Reading a minibinder's interface with a nuclear transport factor 2 family protein

Our starting design is a 69-residue minibinder that lays one strand and two helices against a nuclear transport factor 2 family protein from Pseudomonadota. All structures and binding outcomes here are computed, and none has been tested at the bench.

Target: MNTLTLPEPIAAYFAAEHNPEALAHCFTTQAVMKDDGRTCAGIDAIKSFMAEASAKYRATSVPFALEREDGFQLVRANVTGDFPGSPIALSYRFRLERGLIASLEITA

Starting binder: STVQITVDLDEVKEIAYRQIDYIRKKATPDQGDVFEGLDEVQKVLDKADDKETLKKIERVISVLVKEVN

The binder's first seven residues run along target N2 to E8, joined by backbone hydrogen bonds. Its first helix rests on target F64, N78, P87 and A89. Its third helix also reaches F64, and forms salt bridges with target E67 and R76. Each variant mutates the parent sequence, meaning the best binder so far.

Q: Binder K66, in the third helix, only grazes target A108. True or false: K66->S weakens predicted binding.

A: False; it barely shifts, and the parent sequence stands. Serine finds no lasting contact, and the lysine probably contributes little.

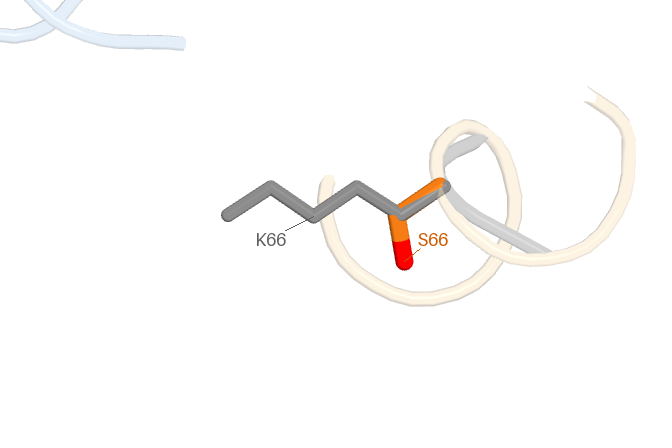
K66->S, with the old binder overlaid on the new pose, the old side chain gray and the new orange; target residues, blue in close-ups, are too distant to appear. In every panel, a dashed line is a polar contact in that particular model; some don't hold up in repeat predictions, and the text doesn't count them.

Q: Binder I5, on the strand, pairs backbones with target L4 and packs against L4 and P63. Could I5->T cost some grip?

A: No, the modeled grip stays about the same, and we keep isoleucine. Threonine holds the backbone bond but loses the packing, and binder V7 leaves target T3. New contacts may compensate: binder E58 meets target A89, and binder S62 hydrogen-bonds to target R76.

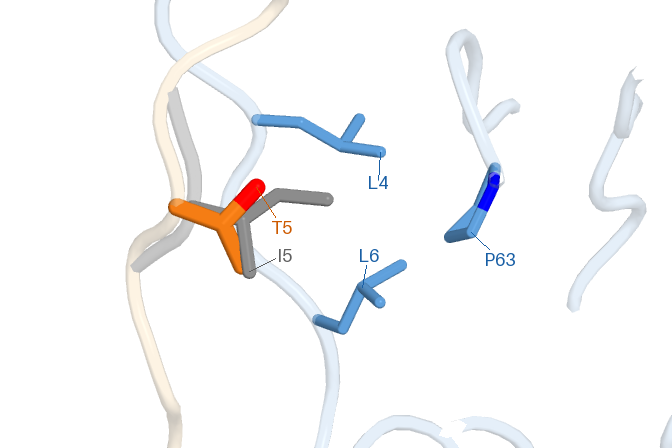
I5->T beside target L4, L6 and P63.

Q: Take that same isoleucine, against target L4 and P63. Does I5->Y help or harm?

A: It harms predicted binding, so isoleucine stays. The variant cannot be placed reliably on the target. Since the smaller threonine is tolerated, the ring may simply be too bulky.

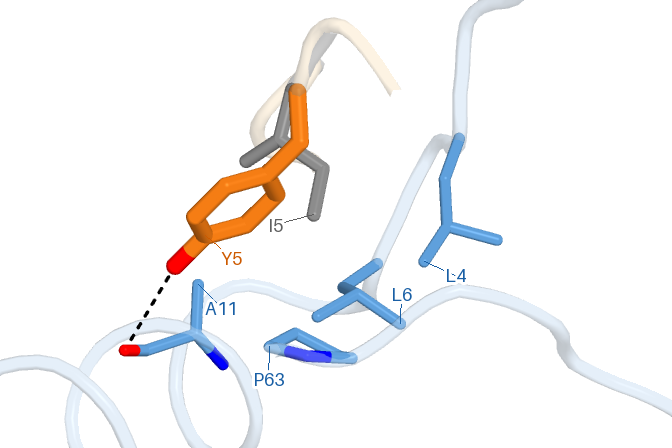
I5->Y with target L4, L6, A11 and P63.

Q: Binder V7, just past the strand, bonds to the backbone of target N2 and touches T3, L4 and F64. Is binding lower or higher after V7->H?

A: Lower, by prediction, and we keep valine. The pose is too uncertain to read, but a larger, polar ring plausibly fits badly beside leucine and phenylalanine.

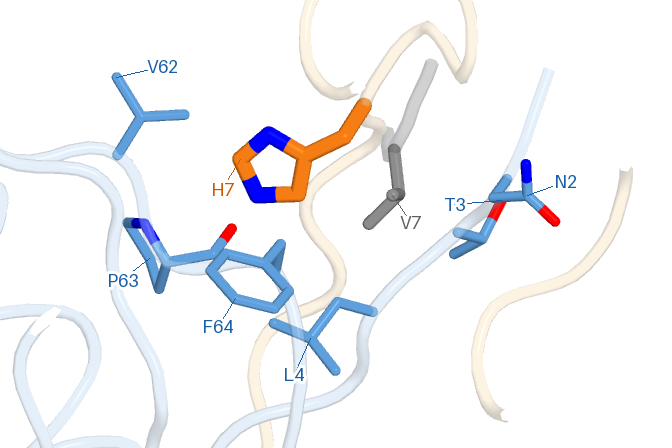
V7->H among target N2, T3, L4 and F64.

Q: Binder V12, in the first helix, leans on target F64. Claim: V12->M binds better than the parent sequence. Agree or disagree?

A: Agree; predicted binding is far better, and the mutation carries forward. Methionine still touches F64. Binder K55 now joins it there, and binder Q19 packs against target P87 and bonds to its backbone, though binder V7 leaves target L4. The longer, flexible nonpolar chain may seat the helices better around the aromatic ring.

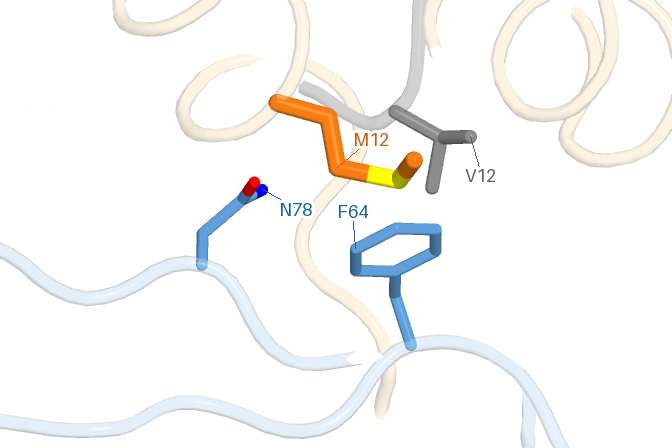
V12->M beside target F64 and N78.

Q: Binder R18, further along that helix, lies against target loop residue P87. True or false: R18->H makes a weaker binder.

A: True, far weaker in the prediction, so arginine stays. Histidine holds no consistent contact, probably because it lacks the reach to lie across the proline.

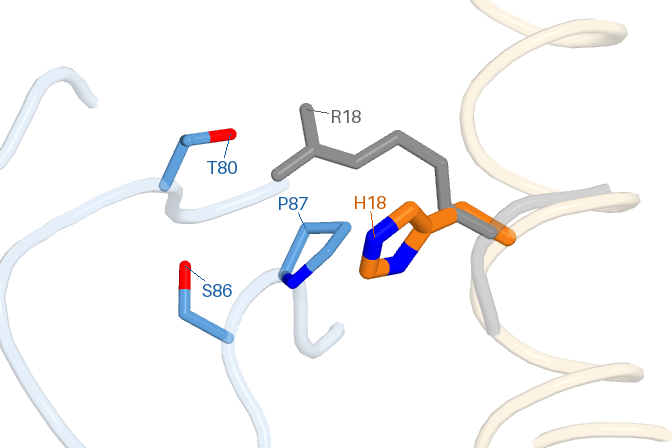
R18->H near target T80, S86 and P87.

Q: Binder K51, in the third helix, hydrogen-bonds to the backbone of target T3. Could K51->L loosen the grip?

A: No, the computed grip tightens, and leucine enters the parent sequence. It packs against target N2, while binder Q4 and Q19 lose hydrogen bonds to target T3 and P87 respectively, and binder V7 leaves T3. Nonpolar packing may suit this spot better than a charge, though the contacts alone hardly explain the gain.

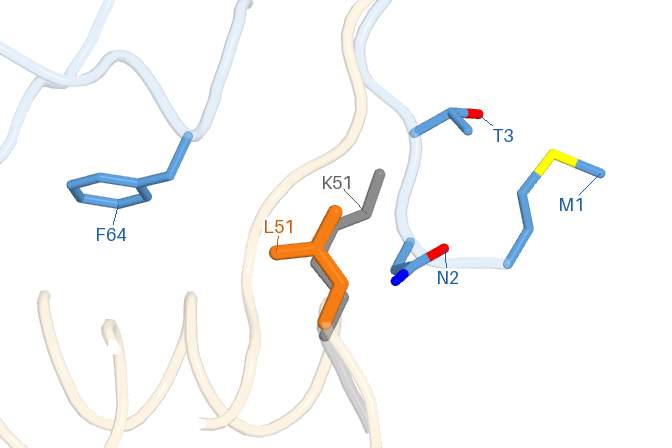
K51->L with target M1, N2, T3 and F64.

Q: Binder I15, in the first helix, rests on target N78 and P87. Tell me plainly, does I15->V help or harm?

A: Neither, really, as modeled, and isoleucine remains. Valine keeps both contacts, and binder Q19 regains its bond to the target P87 backbone. A slightly smaller branched chain seems sufficient.

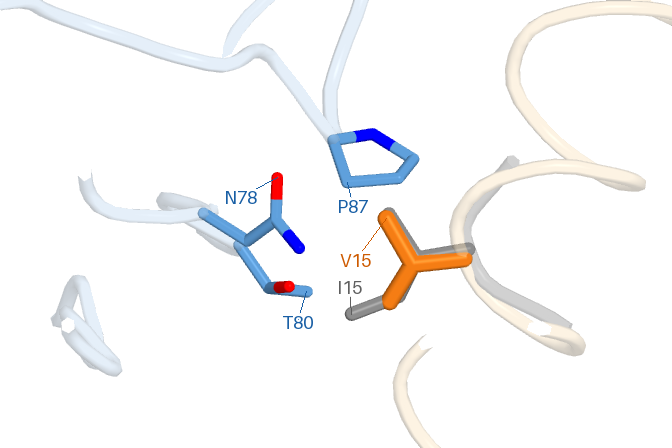
I15->V beside target N78, T80 and P87.

Q: Binder T2, on the strand, touches target T5 and L6. Is binding lower or higher after T2->R?

A: Neither; predicted binding is essentially the same, so threonine stays. Arginine touches only T5, suggesting that the L6 contact matters little here.

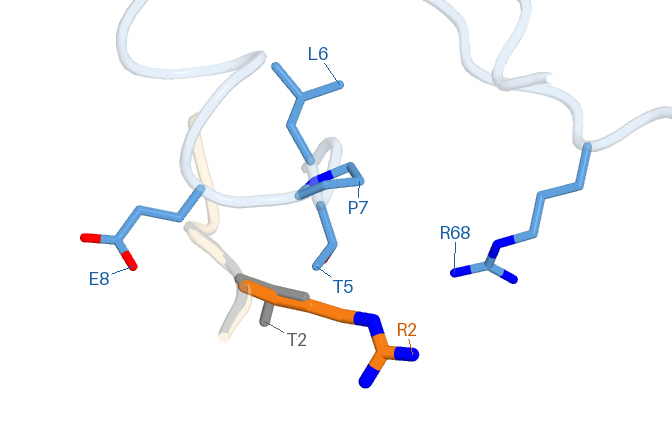
T2->R near target T5, L6, P7 and E8.

Q: In the current parent sequence, E58 in the third helix packs against target F64 and A89. Claim: E58->S is the better binder. Agree or disagree?

A: Agree, it is predicted to bind better, and we carry it forward. Serine keeps the F64 contact, gives up A89 and hydrogen-bonds to target R76. A small hydroxyl group may fit between ring and arginine more easily than glutamate, even though binder R59 now sits near the like charge of R76.

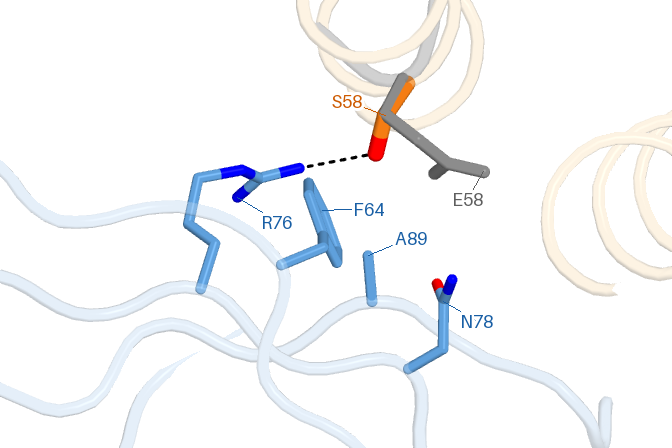
E58->S among target F64, R76, N78 and A89.

Q: Return to binder I15, on target N78 and P87. True or false: I15->G weakens binding.

A: True, modeled binding weakens, and we keep isoleucine. Glycine merely brushes P87. Unlike valine, it offers no side chain for packing, and it may also loosen the helix.

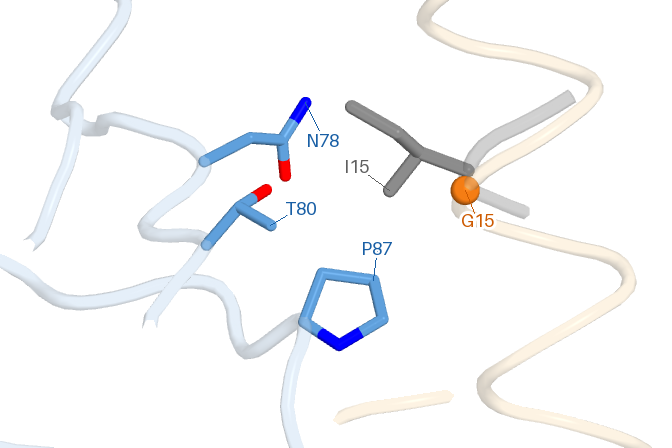
I15->G beside target N78, T80 and P87.

Q: Binder Q19, in the first helix, also sits against target P87. Could Q19->V cost some grip?

A: Yes, the predicted grip loosens, so glutamine stays. Valine still touches P87, so the contacts leave the loss unexplained. Its shorter reach or poorer fit to a helix might contribute.

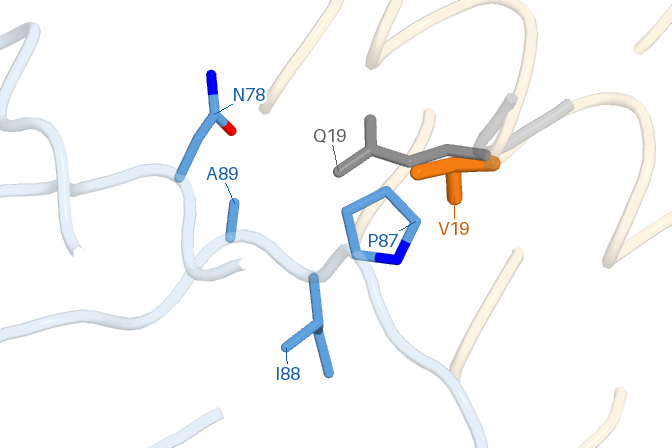
Q19->V with target N78, P87, I88 and A89.

Q: Binder K66 still just skims target A108. Does K66->F help or harm?

A: Neither, in the prediction, and lysine remains. Phenylalanine, like serine, settles on no target residue, so this position seems to lie outside the working interface.

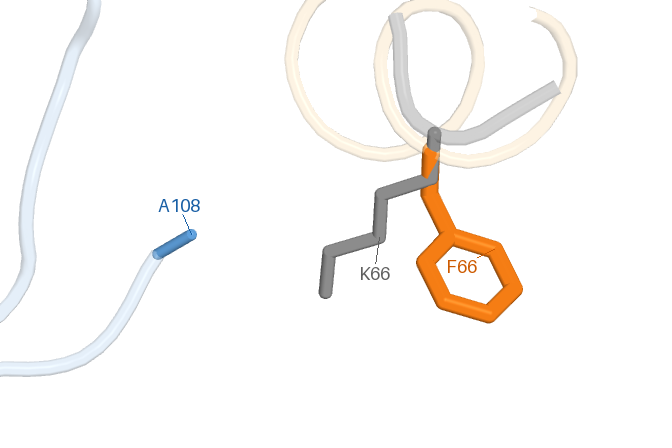
K66->F near target A108.

Q: Binder M12 rests on target F64. Is binding lower or higher after M12->R?

A: Far lower, as computed, and methionine stays. Arginine touches F64 and adds packing and a hydrogen bond with target N78. Binder K55 leaves F64, however, and binder R59 moves away from target R76. Placing a charge against this nonpolar patch probably costs more than the new bond repays.

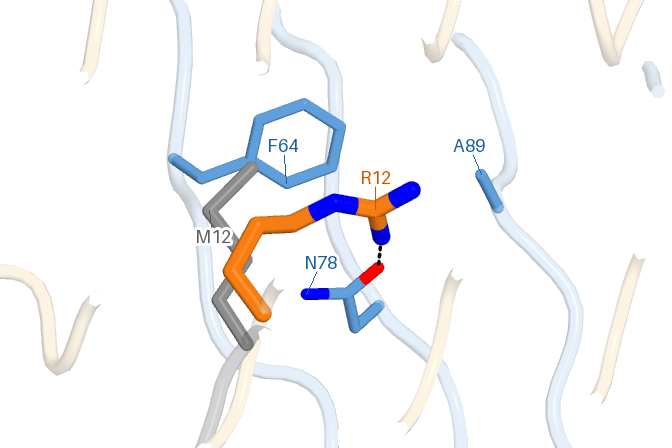
M12->R beside target F64, N78 and A89.

Q: Binder V3, on the strand, pairs backbones with target L6 and touches E8 and A11 on a target helix. Claim: V3->R binds better. Agree or disagree?

A: Disagree; predicted binding is about equal, and we keep valine. Arginine preserves the backbone bond and the A11 contact and forms a salt bridge with E8, but binder S1 loses a hydrogen bond to that glutamate. The two changes may cancel.

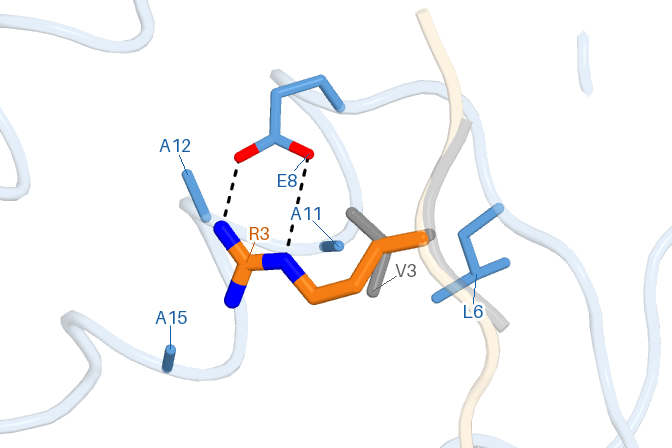
V3->R with target L6, E8 and A11.

Q: Binder T6, at the strand's end, scarcely meets target N2 and T3. True or false: T6->P weakens binding.

A: False; modeled binding hardly moves, and threonine stays. Proline touches them just as lightly, while binder V7 gains packing against target N2, T3 and L4. Proline is probably tolerated because its neighbors supply the backbone bonds.

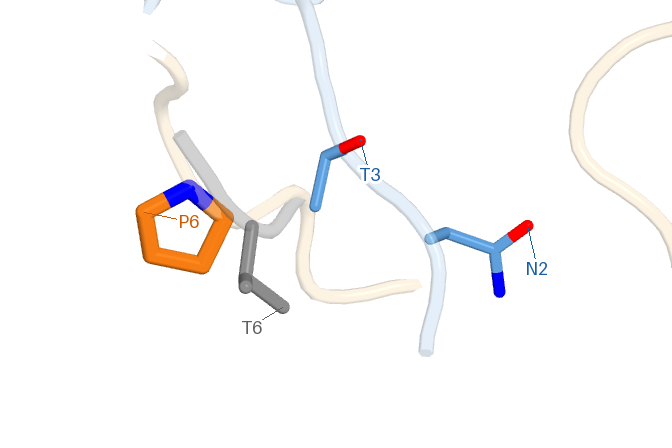
T6->P near target N2 and T3.

The best design is V12->M/K51->L/E58->S, predicted to bind far better than the start, with a confidently modeled interface.

Final binder: STVQITVDLDEMKEIAYRQIDYIRKKATPDQGDVFEGLDEVQKVLDKADDLETLKKISRVISVLVKEVN

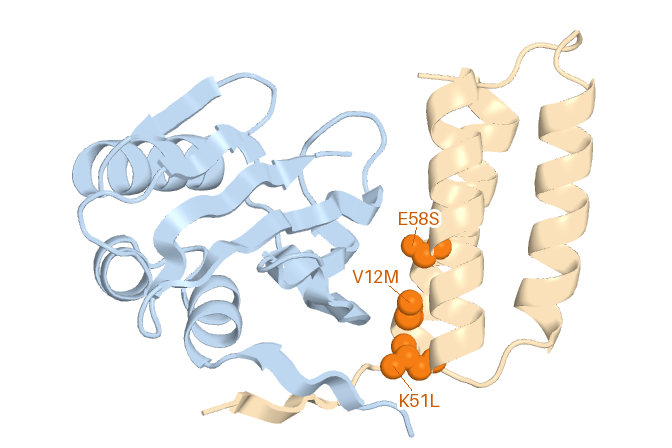
The final complex, with the target pale blue, the binder pale orange and the side chains that differ from the start as orange spheres.

So what does this target want? The predictions favor a strand paired with the target's N-terminal stretch, with backbone bonds from binder positions 1, 3, 5 and 7. They favor compact side chains at 5 and 7, where tyrosine and histidine respectively do harm. Around target F64, they favor flexible, nonpolar methionine at binder position 12 and a small serine at 58 that can bond to target R76. Leucine at binder position 51 suits target N2.

Around target P87, the predictions favor isoleucine or valine at binder position 15, a long arginine at 18 and glutamine at 19. Binder positions 2, 3, 6 and 66 tolerate the mutations tried, without clear gain. Glycine at 15 and valine at 19 are best avoided, and the largest predicted losses come from arginine at 12 and histidine at 18.